Engineer: The target is a 2'-5' RNA ligase family protein from Streptococcus, with this sequence: MYAIIATLDETTNQKIRNLWQELKDMSLSDYAYQVRDREPHITLADFETIAVEEVLESLGDKLNLTLPLELSFQAIGSFLGSSIVFLGPTKTPGLAKLHKHIHDLLGQLVAVDSQYVPEVWIPYLTLANRIDEDKLTQVYAHCLNNLEMTRGQITAIKVIATDEQGQVKEICQFTS

The starting minibinder is: SIRFPSPAMGEAFEIQRGFTDEQRRAVHRVADRNDWVEVARVLVAAYRENGGDPDRAVAQLRRSF

Predicted structure:
């Protein structure tokens, strides 16, 4: 499975990495360390492996980026029926425009039943996922009590792939 | 514009634009289990060595991994 992701400024990354370390040190979640060199990010789109060549062709010449893009993070959340705790960015007009531009170019190349299409997309940055049932509430409470409102920036748009071992591979970065 | 981790990565994606879905799936099965940068390098070499024949290139790629 392939994804288009937004990655962040280093100051914001360091704040997220500090929280990830706290969760691991407290034995609440090691989510961030299940993958080598996991990078804080917001997923913008996903598509099937077979589509990747067409996606790169479609976006490579037509994607118009205005970066950095300002973000603010003011909320912690979890999705219904999940074991995730996430940090929610405000969906500003700028973020919504970037997301729509990408999806206008992707058209029907997106994954079947994608959760990242504009009609259903809730932007999020994962703080922990696949949390043990008995730890979900503690992870949520820790994140809520140890993060403050954070301003950050999207600084890059990348394509990534996940291999059979769950390791993330950078495929490319889009530039203006 | 797209920046790739290596020139071979970009060329491998360009070559695969001319492949059938079945041929692309065969390449991706190899790439999923290996270092994609190295798979791309080998695919580009195999494609050139086989005169641009996708089936022969894919067969050579599979033997290399």
């Amino acid at each position: 499975m392939y994804a288009i992701i937004a990655t962040l400024d280093e100051t914001t990354n360091q704040k997220i990495r500090n929280l990830w370390q706290e969760l691991k040190d407290m034995s609440l979640s090691d989510y961030a360390y299940q993958v080598r060199d996991r990078e804080p990010h917001i997923t913008l789109a996903d598509f099937e492996t077979i589509a990747v060549e067409e996606v790169l062709e479609s976006l490579g010449d037509k994607l118009n980026l205005t970066l950095p893009l300002e973000l603010s993070f003011q909320a912690i959340g979890s999705f219904l029926g999940s074991s995730i705790v996430f940090l929610g960015p405000t969906k500003t007009p700028g973020l919504a425009k970037l997301h729509k531009h990408i999806h206008d170019l992707l058209g029907q190349l997106v994954a079947v039943d994608s959760q990242y299409v504009p009609e259903v997309w809730i932007p999020y940055l994962t703080l922990a996922n696949r949390i043990d049932e008995d730890k979900l509430t503690q992870v949520y409470a820790h994140c809520l009590n140890n993060l403050e409102m954070t301003r950050g920036q999207i600084t890059a748009i990348k394509v990534i792939a996940t291999d059979e071992q769950g390791q993330v591979k950078e495929i490319c970065q889009f530039t203006s | 514009s797209i920046r790739f981790p290596s020139p071979a990565m970009g060329e491998a994606f360009e070559i695969q634009r001319g492949f059938t879905d079945e041929q692309r799936r065969a390449v991706h099965r190899v790439a999923d289990r290996n270092d994609w940068v190295e798979v791309a390098r080998v695919l580009v070499a195999a494609y050139r060595e086989n005169g641009g024949d996708p089936d022969r290139a894919v067969a050579q790629l599979r033997r290399s991994f």

Analyst: Every structure and binding effect discussed here is a prediction, and none has been measured.

Engineer: What happens with alanine in place of the binder's Pro5?

Analyst: The calculation has no real preference, so the starting sequence remains the best design so far. Pro5, in the loop after the binder's strand, rests against the target's Ile171. Alanine has the backbone NH that proline lacks and forms a backbone hydrogen bond with Ile171. However, the binder's Gln16 and Arg17 lose their packing against the target's Glu53 and Glu57, which may offset that gain.

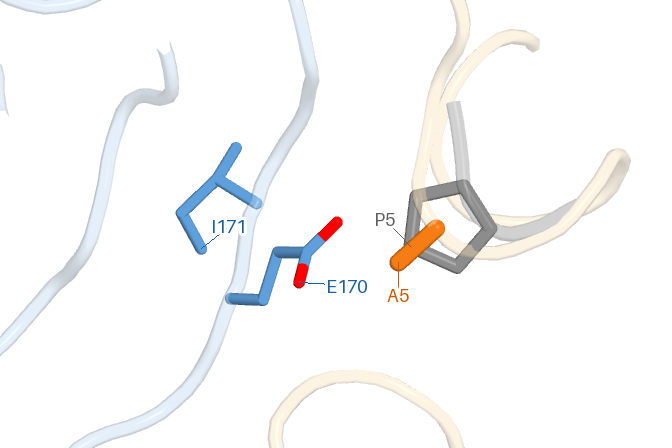
Alanine (orange) in place of Pro5 (gray), with the target's Glu170 and Ile171 in blue. Throughout, dashed lines are the polar contacts of just the one model drawn; the text goes by what most predictions agree on, which may be fewer bonds.

Engineer: How about serine in place of Arg3, tyrosine in place of Arg24 and glutamate in place of Asn34?

Analyst: That mutant is strongly disfavored by the calculation. Originally, Arg3 in the strand hydrogen-bonds to the target's Gln173, Arg24 in the second helix lies against its Ile50 and Glu53, and Asn34 in a loop has a backbone hydrogen bond to its Lys169. The mutant cannot be placed reliably on the target, and no single mutation can be blamed.

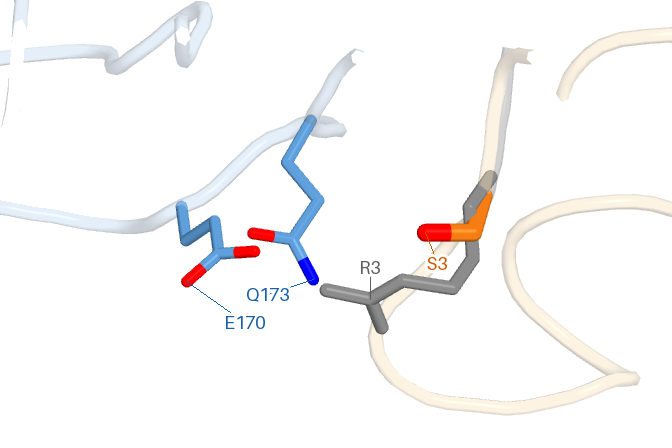
Serine in place of Arg3, near the target's Glu170 and Gln173.

Engineer: And tyrosine in place of both Ile2 and Phe13, with aspartate in place of Asn34?

Analyst: The calculation heavily disfavors it and finds no dependable binding arrangement. Ile2 normally sits against the target's Leu56, Gly60, Cys172 and Phe174, and Phe13 against its Val52, Glu53, Leu56 and Ile171. These largely nonpolar surfaces may not accommodate extra bulk and hydroxyl groups, though the mutation at 34 could also contribute.

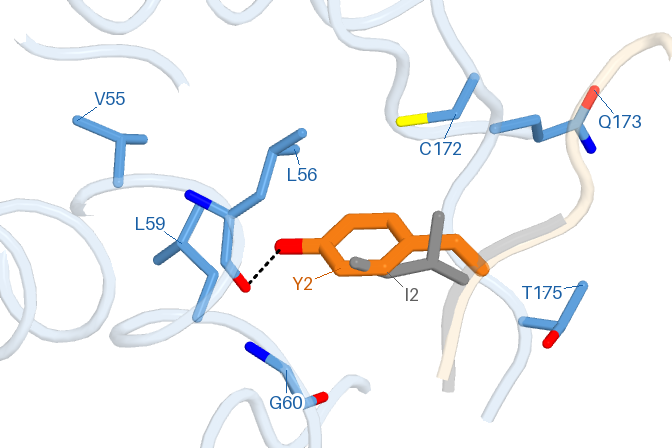
Tyrosine in place of Ile2, with target residues including Leu56, Gly60 and Cys172.

Engineer: What of arginine in place of Ser1, with alanine in place of both Pro5 and Arg24?

Analyst: It is disfavored by a wide margin, and its position on the target is uncertain. Ser1 normally shares backbone hydrogen bonds with the target's Gly60 and Thr175. Since alanine at 5 is neutral alone, suspicion falls on the bulky arginine at the strand's tip, the shortened side chain at 24, or the combination.

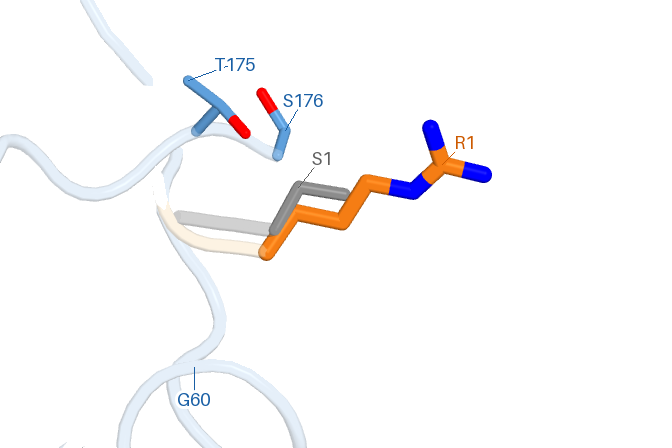
Arginine in place of Ser1, beside the target's Gly60, Thr175 and Ser176.

Engineer: What does arginine in place of Phe13 do by itself?

Analyst: This mutation is strongly disfavored by the calculation, and no trustworthy complex emerges. From the binder's first helix, the phenyl ring spans Val52 and Leu56 on a target helix and Ile171 on a target strand. Burying a charge among these side chains is probably too costly, even with the target's Glu53 nearby.

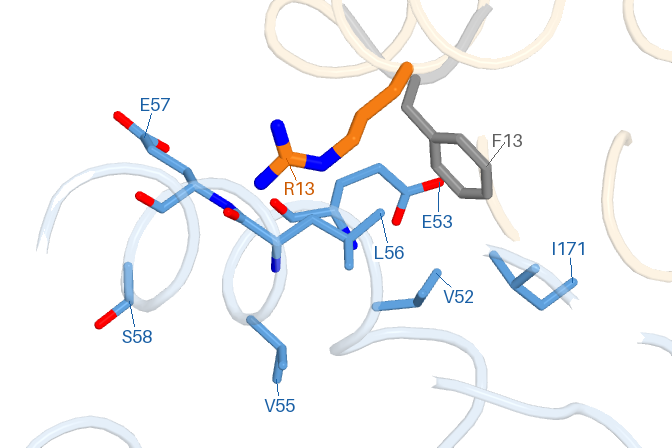
Arginine in place of Phe13, overlaid on the earlier design's pose near the target's Val52, Glu53, Leu56 and Ile171.

Engineer: Suppose we have valine in place of Ile2, serine in place of Arg3 and glutamate in place of Asp32.

Analyst: The calculation disfavors that combination. Valine still meets the target's Cys172 and Phe174 but no longer reaches Leu56 or Gly60, and the binder's Ser1 loses its bond to Gly60 and part of its contact with Thr175. Ser3 keeps only the backbone pairing with the target's Gln173. Glu32 leaves the target's Asp163 and Glu164 and just grazes Lys169. A less securely seated strand is a plausible cause, though the mutations are not separated.

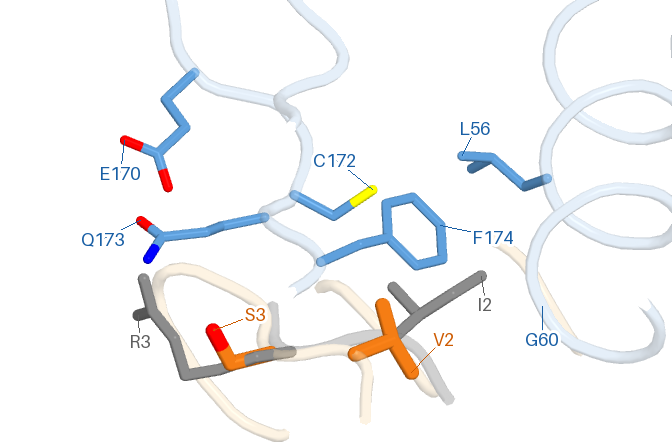
Valine in place of Ile2 and serine in place of Arg3, with the target's Leu56, Gly60, Cys172, Gln173 and Phe174.

Engineer: How does histidine in place of Arg17 fare, alongside tyrosine in place of Ala31 and asparagine in place of Asp32?

Analyst: The mutant is sharply disfavored, with no reliable pose to inspect. Arg17 normally forms a salt bridge with the target's Glu57, which a mostly uncharged histidine would struggle to keep. Tyrosine might also crowd the spot where Ala31's backbone bonds to the target's Lys169. Both explanations are tentative.

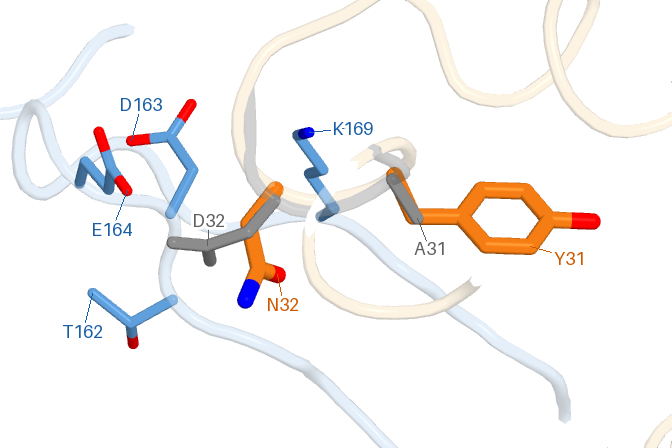
Asparagine in place of Asp32 and tyrosine in place of Ala31, overlaid on the earlier design's pose near the target's Asp163, Glu164 and Lys169.

Engineer: And proline in place of Val37?

Analyst: The calculation is essentially indifferent. Neither residue keeps a steady contact with the target. Proline often disrupts helices, but this position is near the start of the third helix, where it is probably easier to accommodate.

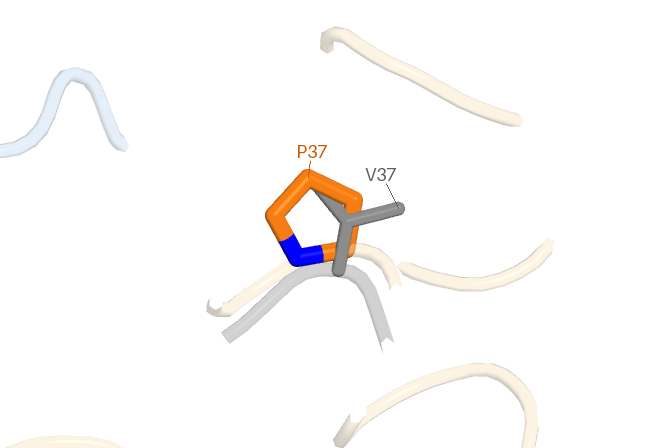
Proline in place of Val37, with no target residue close enough to show.

Engineer: What about threonine in place of Ile2?

Analyst: It is disfavored by the calculation. Like valine, threonine keeps the target's Cys172 and Phe174 but loses Leu56 and Gly60, and the binder's Ser1 again loses its backbone bond to Gly60. With the mutation isolated, this suggests that isoleucine's longer nonpolar side chain helps hold the strand's tip down.

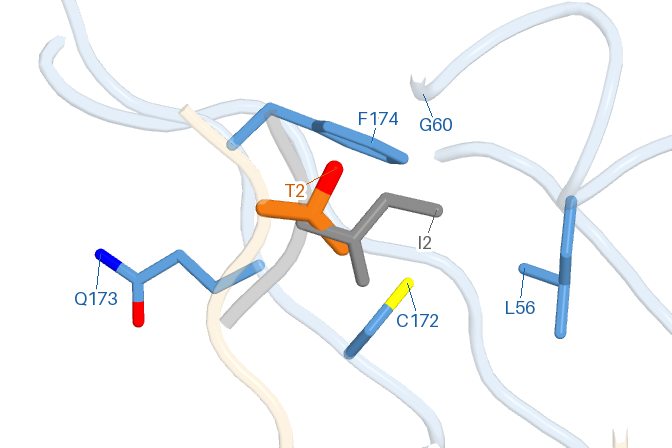
Threonine in place of Ile2, among the target's Leu56, Gly60, Cys172 and Phe174.

Engineer: How does asparagine in place of Pro5 compare?

Analyst: It comes out about level with the best design so far. Like alanine, it trades proline's packing against the target's Ile171 for a backbone hydrogen bond, apparently an even exchange.

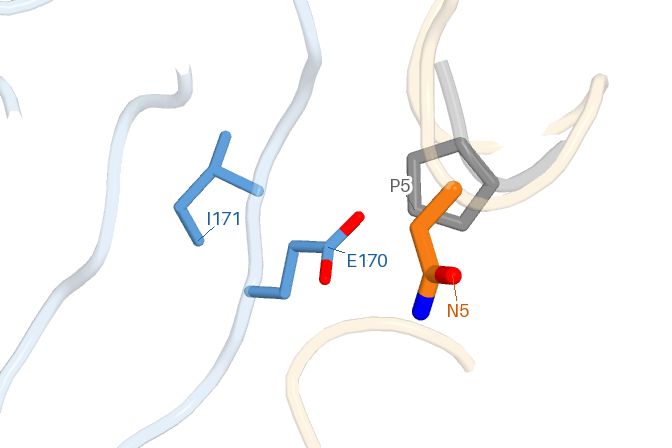
Asparagine in place of Pro5, next to the target's Glu170 and Ile171.

Engineer: Consider tyrosine in place of Ser1, asparagine in place of Ile2 and glutamine in place of Asn34.

Analyst: The calculation strongly disfavors this mutant and cannot settle on a pose. Polar asparagine would be a poor match for the target's Leu56 and Phe174, consistent with the threonine result, but the other mutations may share responsibility.

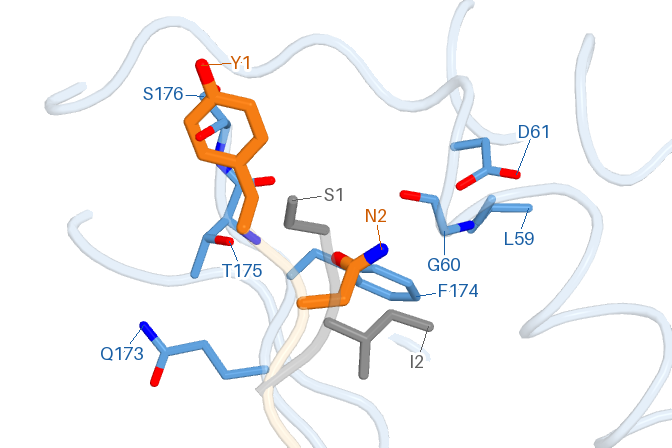
Asparagine in place of Ile2 and tyrosine in place of Ser1, overlaid on the earlier design's pose near the target's Gly60, Phe174 and Thr175.

Engineer: What follows from glutamate in place of Asp21?

Analyst: It is neither favored nor disfavored. Either acidic residue, early in the second helix, touches the target's Ile50. The binder's Arg24 gains a salt bridge with the target's Glu53, but predicted binding hardly moves.

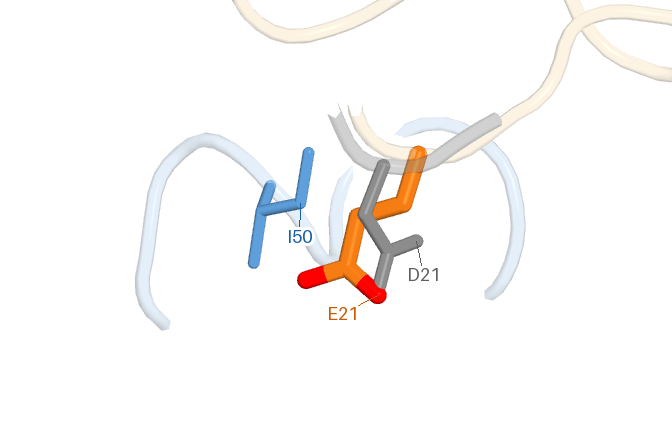
Glutamate in place of Asp21, beside the target's Ile50.

Engineer: And glutamate in place of Arg24?

Analyst: That mutation is heavily disfavored by the calculation, leaving the binder without a convincing placement. Arg24 lies against the target's Ile50 and Glu53, so reversing its charge probably creates repulsion with Glu53.

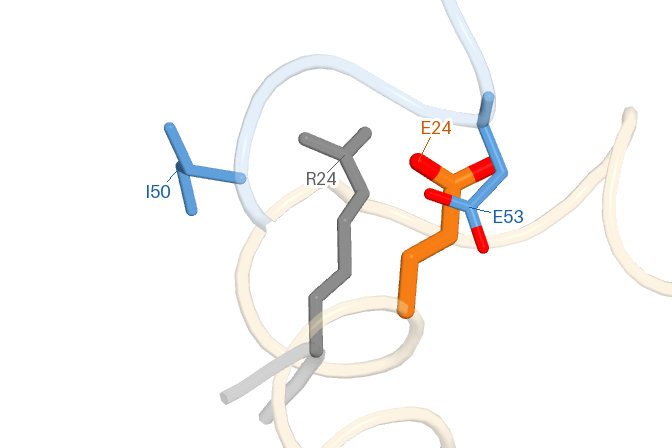
Glutamate in place of Arg24, with the target's Ile50 and Glu53.

Engineer: What about alanine in place of Phe4?

Analyst: The calculation disfavors it strongly and gives no dependable complex. Phe4 reaches from the binder's strand to the target's Leu56 and Cys172. A methyl group likely leaves a gap in the nonpolar cluster that also involves the binder's Ile2 and Phe13.

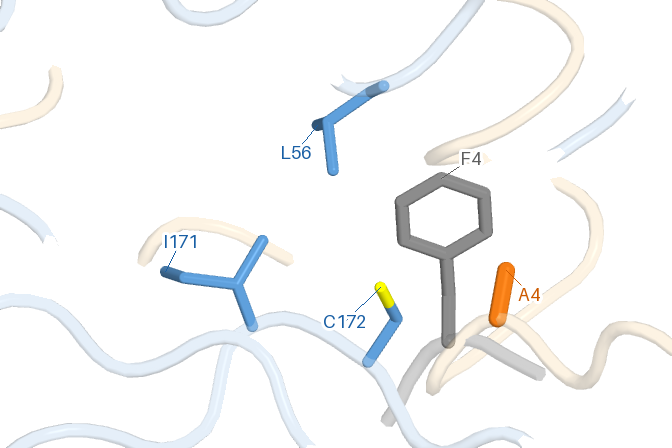
Alanine in place of Phe4, near the target's Leu56, Ile171 and Cys172.

Engineer: Now tyrosine in place of Phe4, proline in place of Asp21 and glutamine in place of Arg24?

Analyst: There is no clear preference, so the starting sequence is still the best design so far. On the target, Tyr4 keeps Cys172 but loses Leu56, Pro21 only brushes Ile50, and Gln24 keeps Glu53 but loses Ile50. In this combination, an aromatic ring at 4 seems sufficient, and position 24 apparently needs no positive charge.

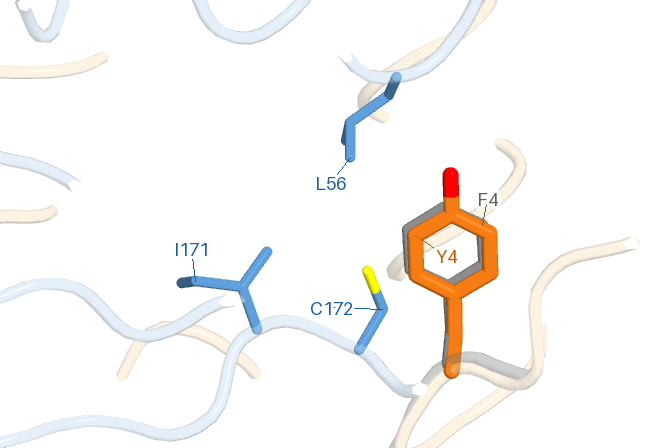
Tyrosine in place of Phe4, near the target's Leu56, Ile171 and Cys172.

Engineer: How about methionine in place of Gln16, with aspartate in place of both Glu22 and Val37?

Analyst: This mutant is favored by the calculation and becomes the best design so far, with all three mutations carried forward. Met16, in the first helix, only skims the target's Glu53, against which glutamine rested. Positions 22 and 37 have no steady target contact before or after. The binder's Trp36 gains a hydrogen bond to the target's Tyr2, which may help, but the contacts do not reveal which mutation is responsible.

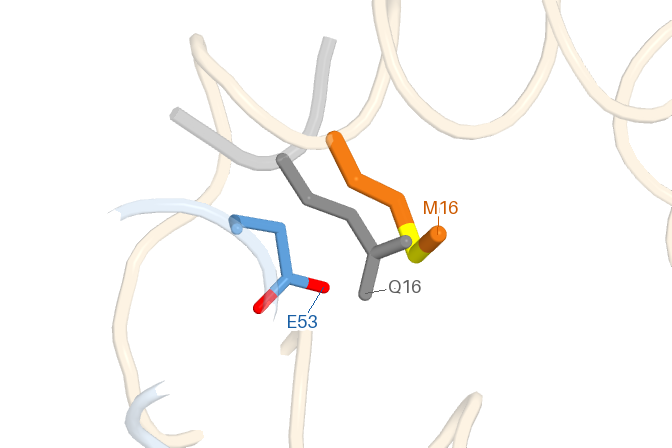
Methionine in place of Gln16, beside the target's Glu53.

Engineer: On that design, what does alanine in place of Pro5 do?

Analyst: The calculation favors it, and it is kept. Where proline only rested against the target's Ile171, alanine forms the backbone hydrogen bond and also nestles against both Glu170 and Ile171. The binder's Phe4 now reaches Ile171 too. Gaining the bond without sacrificing packing may be why a previously neutral mutation helps in this background.

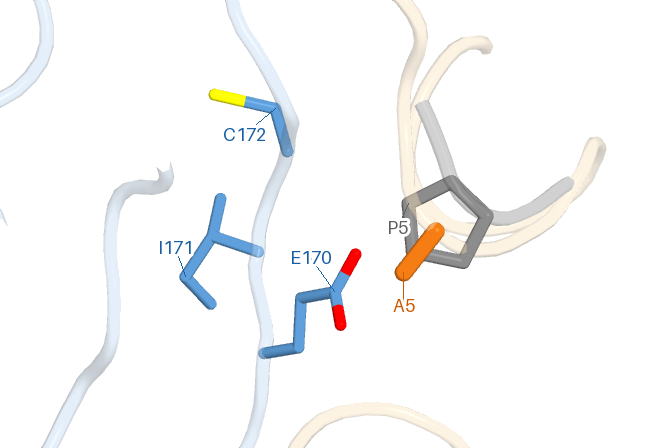
Alanine in place of Pro5, with the target's Glu170, Ile171 and Cys172.

Engineer: Which design is best overall?

Analyst: The one carrying Ala5, Met16, Asp22 and Asp37, which the calculation strongly favors over the start: SIRFASPAMGEAFEIMRGFTDDQRRAVHRVADRNDWDEVARVLVAAYRENGGDPDRAVAQLRRSF

Its interface is predicted with confidence. In this model, the binder's Asp35 and Asp37 form salt bridges with the target's Lys169, and the binder's Arg33 forms one with the target's Glu164.

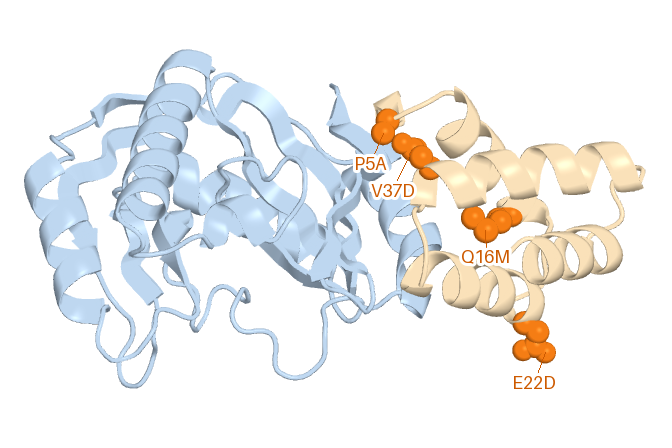
The whole final complex, with the target pale blue, the binder pale orange and side chains that differ from the start as orange spheres.

Engineer: So what does this target want from a binder?

Analyst: The predictions favor a binder strand whose backbone pairs with the target's Thr175, Gln173 and Ile171 through positions 1 and 3 and the adjoining loop position 5. Alanine at 5 can help, depending on the surrounding sequence. They also favor nonpolar cover for the target's Leu56, Ile171, Cys172 and Phe174: isoleucine at 2, an aromatic ring at 4 and phenylalanine at 13.

Around that core, the favored design sets Arg17 against the target's Glu57, Arg24 and His28 against its Glu53, Trp36 against its Tyr2 and Ile171, and acidic residues near its Lys169, although most of these contacts are not tested individually. The predictions argue against shorter or polar side chains at 2, removing the ring at 4, a charged residue such as arginine at 13, and a negative charge at 24.